# A minibinder against bacterial shikimate kinase

The starting design is a helical, 63-residue minibinder modelled against bacterial shikimate kinase. All structures and outcomes here are computed, and none is measured.

Target sequence: MGRRNIYLAGFMGTGKSTVGRELARVMGRKFVDLDLELEFRLGMPIPRIFEEHGEAWFREQERQLAMEIVQTANRVVATGGGTIMDPEVFTAFQTTGLLVCLYTRREDLIQRLERSDRRPLLRGGDIPAKVDRILAERTAVFERIKIRIETTELTPMETARKIADLLNTRQRILDRLQEQYIDLS

Starting design: MFDFLPENPVEAFRDFLDYAHKNFGDNIDGSKFSDLLLVFSQFYSDDELLEIMKQMRKEIKEQ

This is the structural model for those sequences.
Amino acid sequence: MGRRNIYLAGFMGTGKSTVGRELARVMGRKFVDLDLELEFRLGMPIPRIFEEHGEAWFREQERQLAMEIVQTANRVVATGGGTIMDPEVFTAFQTTGLLVCLYTRREDLIQRLERSDRRPLLRGGDIPAKVDRILAERTAVFERIKIRIETTELTPMETARKIADLLNTRQRILDRLQEQYIDLS
Amino acid sequence: MFDFLPENPVEAFRDFLDYAHKNFGDNIDGSKFSDLLLVFSQFYSDDELLEIMKQMRKEIKEQ
């Protein structure tokens, strides 16, 4: 078995794709962005997919791609903000690889989103209220992820190195626990 | 099993070991154990995993 996939999760604005590219480079792994892969396979941008086929159809395509990706190895995978809201996908990522959540403090996240060009999801003003609504819908799922990296004051490279160090430390702990189990049995 | 893990990580690890023995026997393959351990570990922080490791090391010394 090759090295397991690393799945990056988190709310929009946390830098999943940028951090994921840097992490893949640092670890010598391939990088996959699920949103870009969907756009490539479907031949159109995600907003057009929603317009022409609807969100439910998009989520089914997203689920199918996620279930294909779990059959691969040795990749860093940047997921969409809603990808792991599907329980089947969450379980598949957690049981086949390492699920890592990127997060930014709420206040700083809102400031980032208010400074950017308007996003389709956040159109119509009142960005703090929209962010709070989406966070309320998704926080319980994100909080189930115990491998967490705070990104507020980190560059993408600093974040990637922090993730790599954390994962190496965690692997050493798991190796020792397995050795101790063998000694006790 | 993972739906019922105790909040205390050492207690949870003991429950995990009992689950592994009951469902796969004393001769569980090392690769299968590693797979199960990976899944178990994702419910705990690094600090909690270190606590488990520290306690298990202490128990080995006391034997």

The binder's second and third helices lie along the target helix that runs through L166 to L184. Binder L37, L49, L50 and M53 pack along the stretch from target R170 to L177, while binder L17, I28 and F33 gather around target Y181. Binder D46 forms a salt bridge with target R170. The second helix also reaches a neighbouring patch, formed by target R4 and Q94 through L99.

Each candidate is made from the best design so far and compared with it. All edits are to the binder.

## Along the target helix

The candidate with L17N and L49I is inferior by the score. In the first helix, L17 packs on target Y181, whereas the polar N17 has no steady contact. In the third, I49 packs on target I173 in place of R170. Losing hydrophobic cover on the tyrosine is a plausible cost, though the edits are not separated.

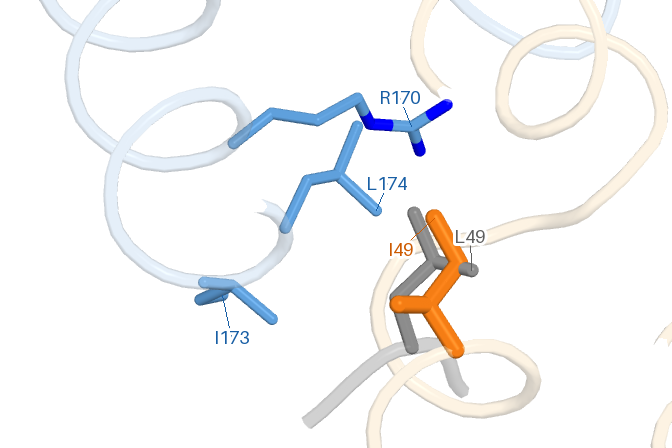
L49I near target R170, I173 and L174, with the old side chain gray, the new one orange and target residues blue. Only one of the repeated predictions is pictured each time, with dashes for its possible hydrogen bonds; the discussion ignores those that don't recur across predictions.

L50S is predicted to be about neutral. The third-helix leucine packs on target I173, and the small serine only grazes it, which suggests that this packing is dispensable here. The leucine stays.

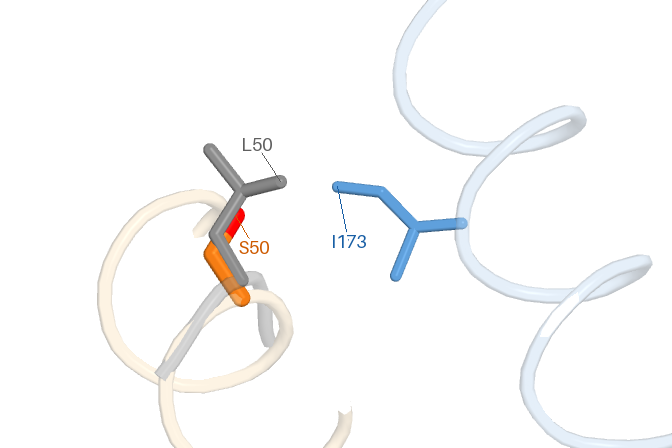
L50S beside target I173.

Together, I28V and S34P leave the score roughly level and are not kept. The shorter loop residue V28 loses target Y181, while P34 packs on target Q178, which serine hardly reached. Binder L37 also gains Q178, but G30 loses its backbone hydrogen bond to it. Gains and losses may cancel.

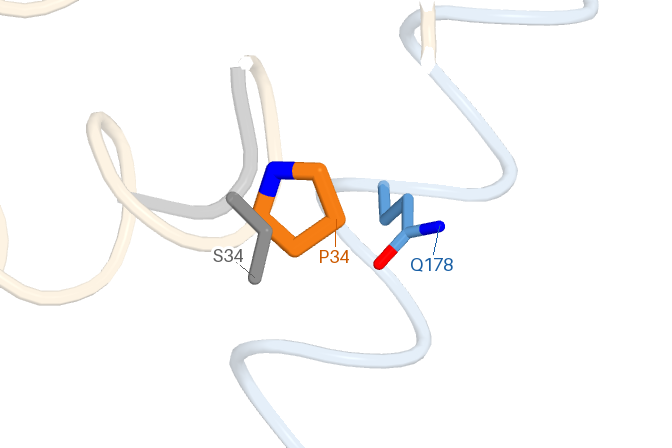
S34P beside target Q178.

## The second helix and the R170 contact

L37Q with V39L is predicted to be strongly deleterious. Before the edits, L37 packs on target L174 and L177, and V39 on target T95; afterwards the binder cannot be placed with confidence. A polar amide between leucines is a likely problem, although the larger L39 may contribute.

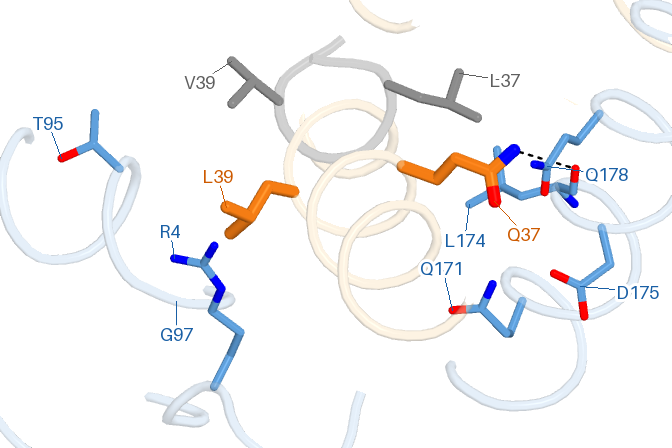
V39L and L37Q with target R4, T95, G97, Q171, L174, D175 and Q178.

The pair L38N and D46N is superior by the score and becomes the best design so far. N38 gives up leucine's packing on target L98 but keeps target R4 and adds a hydrogen bond to it. At the start of the third helix, N46 trades the salt bridge for hydrogen bonds to target R170 and the L166 backbone, and packs on both. Unlike aspartate, asparagine can donate a hydrogen bond, which may suit this spot. Binder Q42 loses its bond to the target Q94 backbone.

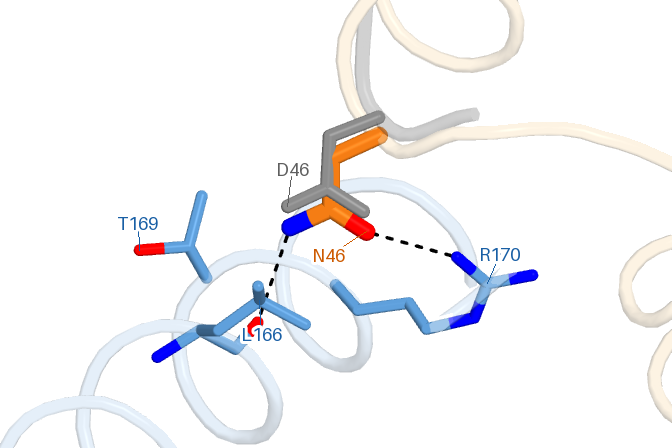
D46N with target L166, T169 and R170.

## Side chains facing target R170 to Y181

F13M is predicted to be deleterious. Methionine packs on target L177 as phenylalanine does, but binder I52 loses L177 and binder M53 loses target I173. The rigid first-helix ring may help hold the third helix in position.

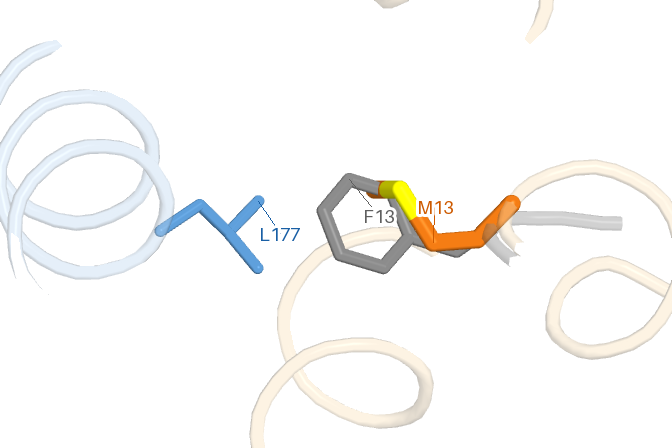
F13M beside target L177.

With L37I and S45A, the candidate is far inferior by the score. L37 packs on target L174, and loop residue S45 only brushes target K146 and R170; the variant yields no reliable pose. Isoleucine branches close to the backbone and may fit poorly, but loss of the loop serine could also matter.

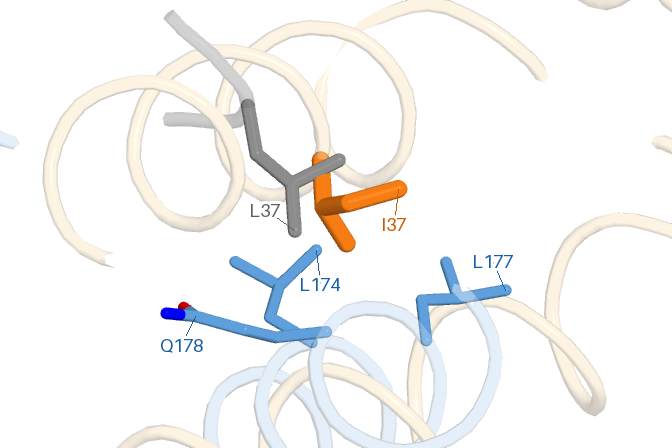
L37I laid onto the earlier design's pose, with target L174, L177 and Q178.

Combining F33A and L49F is predicted to be highly deleterious. Alanine removes the ring that packs on target Q178 and Y181, and phenylalanine adds bulk where L49 meets target R170. The placement becomes uncertain, and either a cavity or crowding could be responsible.

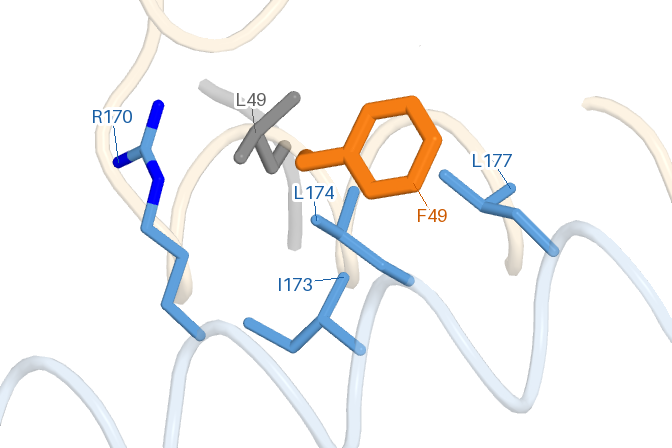
L49F laid onto the earlier design's pose, with target R170, I173, L174 and L177.

L50A alone proves far inferior by the score. Alanine has no steady contact where leucine packed on target I173, the pose shifts, and binder Q42 loses its hydrogen bond to the target G97 backbone. Serine was tolerated here in the starting design, so lost bulk is not a sufficient explanation, and the contacts do not account for the difference.

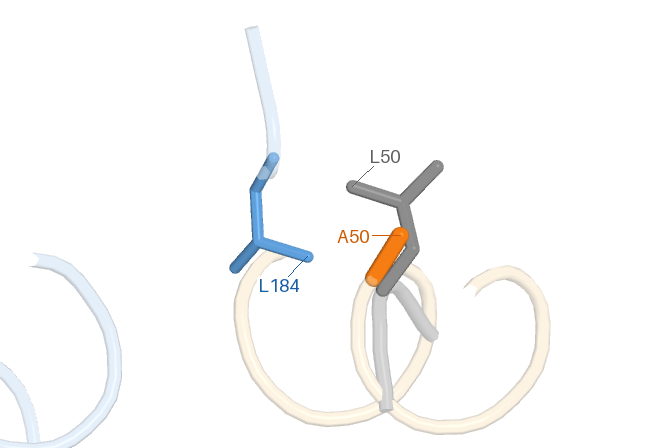
L50A, with the old binder laid onto the new pose and target L184 drawn.

S41N plus L50I is also predicted to be strongly deleterious, leaving no dependable pose. S41 packs on target L174 and makes a backbone hydrogen bond with target R170, while L50 rests on target I173. Asparagine may be too large for the serine's place, but I50 cannot be cleared.

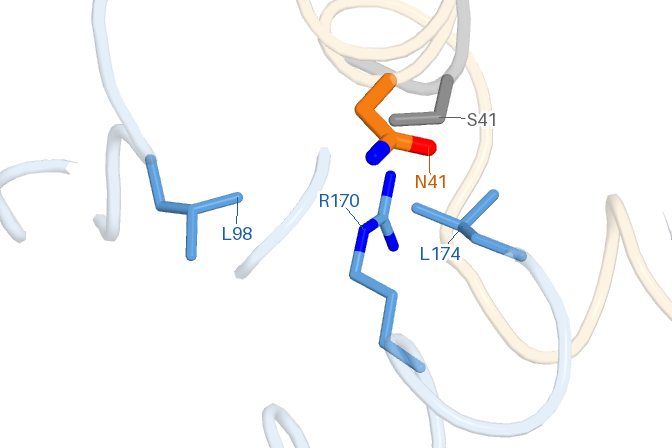
S41N laid onto the earlier design's pose, with target L98, R170 and L174.

The candidate carrying S34I and N46D is inferior by the score. I34 packs on target Q178 more than serine does, and D46 restores the salt bridge to target R170 while losing target L166. Binder L37 gains target L177 and F43 gains target Q94, but G30 loses its bond to Q178 and L49 leaves R170. This fits a preference for asparagine at 46 without isolating it.

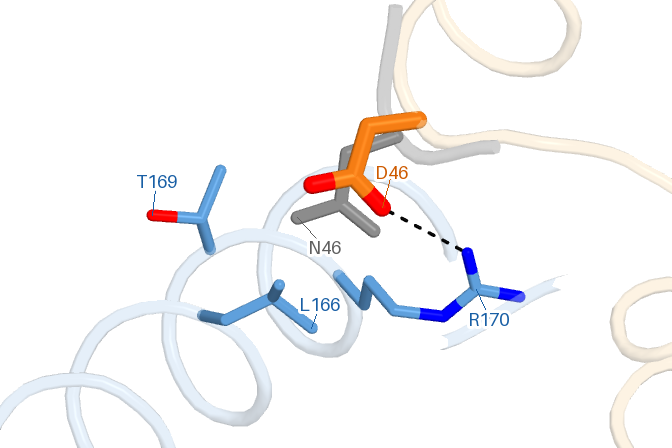
N46D with target L166, T169 and R170.

## The first helix and the loop at position 44

R14L with Y44F is predicted to be severely deleterious, and the model cannot settle on a pose. R14 has no steady target contact to lose, and Y44 bonds to target R170 through its backbone, which phenylalanine retains. The contacts offer no explanation.

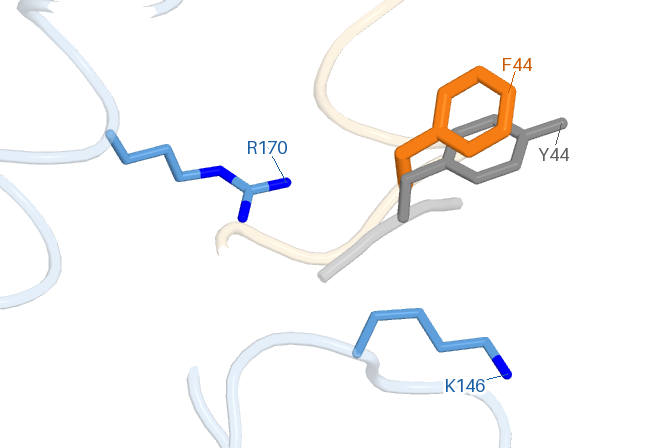
Y44F laid onto the earlier design's pose, with target K146 and R170.

L17A and M56H give a candidate far inferior by the score, with no trustworthy placement. L17 packs on target Y181, and M56 in the third helix only skims target Q180. Both candidates that replace L17 lose ground, hinting that its bulk matters, though each carries another edit.

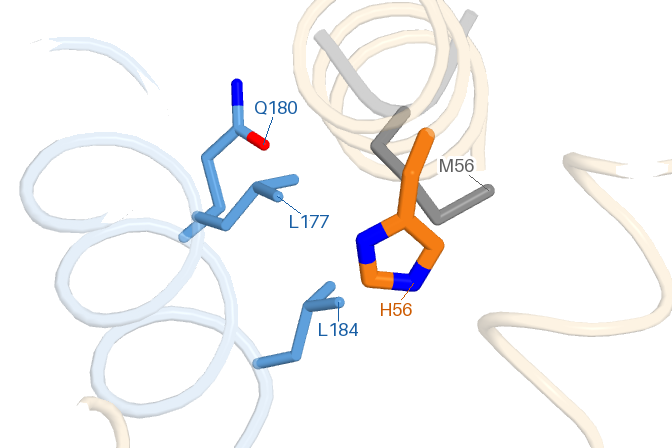
M56H laid onto the earlier design's pose, with target L177, Q180 and L184.

Y44F on its own is predicted to be beneficial and is carried forward. The backbone hydrogen bond to target R170 persists without the hydroxyl, and binder Q42 regains its bond to the target Q94 backbone, perhaps through a small loop adjustment. The earlier loss therefore points to R14L, alone or in combination; the arginine may support the binder's own fold.

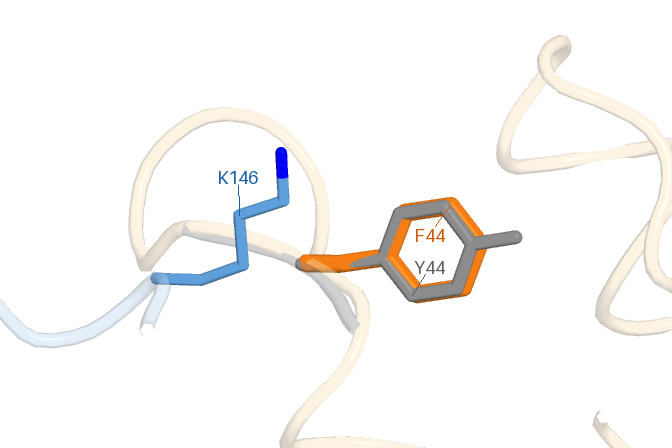
Y44F beside target K146.

## The Q94 patch and the region around Q180

Q42M is essentially neutral by the score and is not kept. Glutamine hydrogen-bonds to the backbone of target Q94, G97 and L99. Methionine cannot, but it keeps the packing on target Q94 and L98 and extends it to L99 and I147, apparently an even trade.

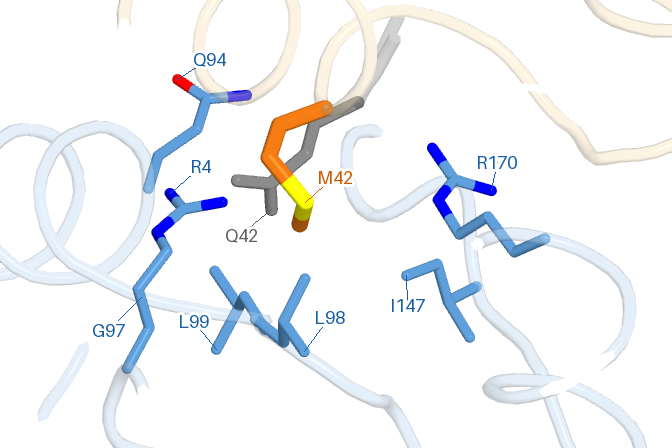
Q42M with target R4, Q94, G97, L98, L99, I147 and R170.

The candidate with N38F and M53S is superior by the score, and both edits are kept. Where N38 packs only on target R4, the broad ring of F38 also covers T96, G97 and L98. S53 gives up methionine's packing on target I173 and R176, keeps L177, and hydrogen-bonds to target Q180. Binder M56 gains Q180 and Q63 gains target L184, while F13 loses L177 and Q42 loses its bonds to Q94 and G97. Either edit could drive the gain.

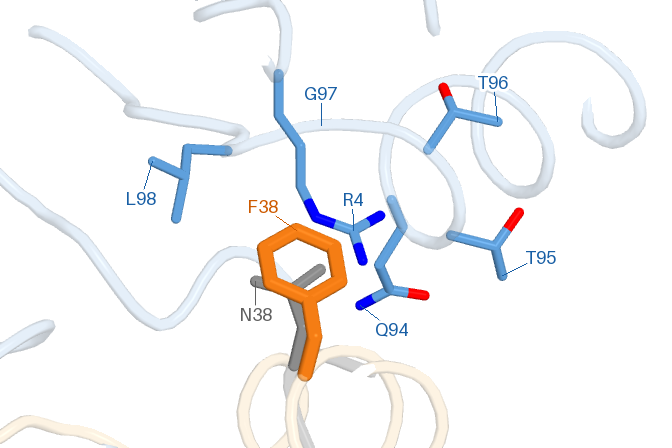
N38F with target R4, Q94, T95, T96, G97 and L98.

G30N with R57Q is predicted to be beneficial, making this the best design so far. N30 keeps glycine's backbone hydrogen bond to target Q178. R57 sits near the like charge of target R176, whereas neutral Q57 hydrogen-bonds to target Q180. Binder H21 gains a hydrogen bond to target Y181 as I28 leaves it. Relief of repulsion is a reasonable inference, but the edits are not tested apart.

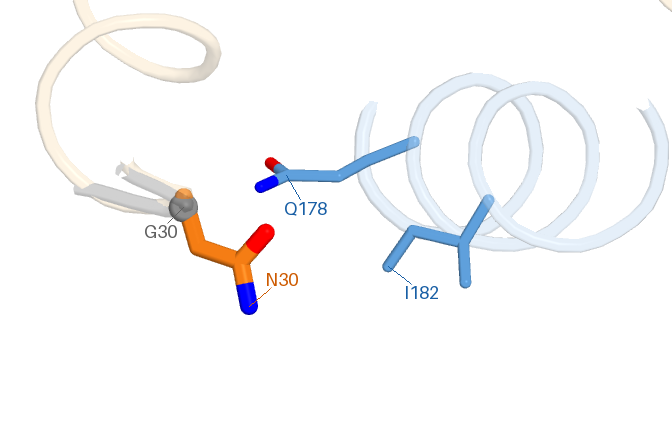
G30N with target Q178 and I182.

## The whole interface

The overall best design differs from the start by G30N, L38F, Y44F, D46N, M53S and R57Q. It is far superior to the start by the score, and its predicted interface is confident.

Final design: MFDFLPENPVEAFRDFLDYAHKNFGDNIDNSKFSDLLFVFSQFFSNDELLEISKQMQKEIKEQ

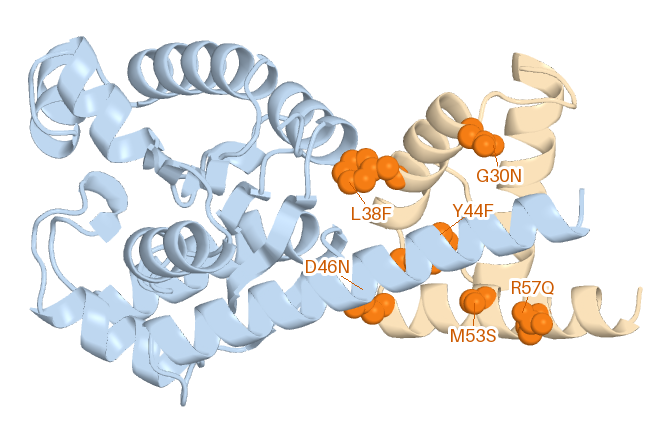
The final complex, with the target pale blue, the binder pale orange and side chains that differ from the start as orange spheres.

The predictions favor a hydrophobic core against target L174, L177 and Y181, supplied by binder L17, F33 and L37, with F13 as likely support. Around target R170, they favor a small serine at 41, phenylalanine at 44, asparagine at 46 and leucine at 49. Near target Q180, they favor neutral hydrogen-bonding side chains, S53 and Q57. The R4 and L98 patch accommodates an aromatic ring at 38, alongside the salt bridge from binder D35, and either glutamine or methionine at 42.

The predictions disfavor methionine at 13 and alanine at 50. With less certainty, since the evidence comes from paired edits, they also argue against shrinking L17 or F33, replacing L37, enlarging S41, making R14 hydrophobic, or placing a positive charge beside target R176.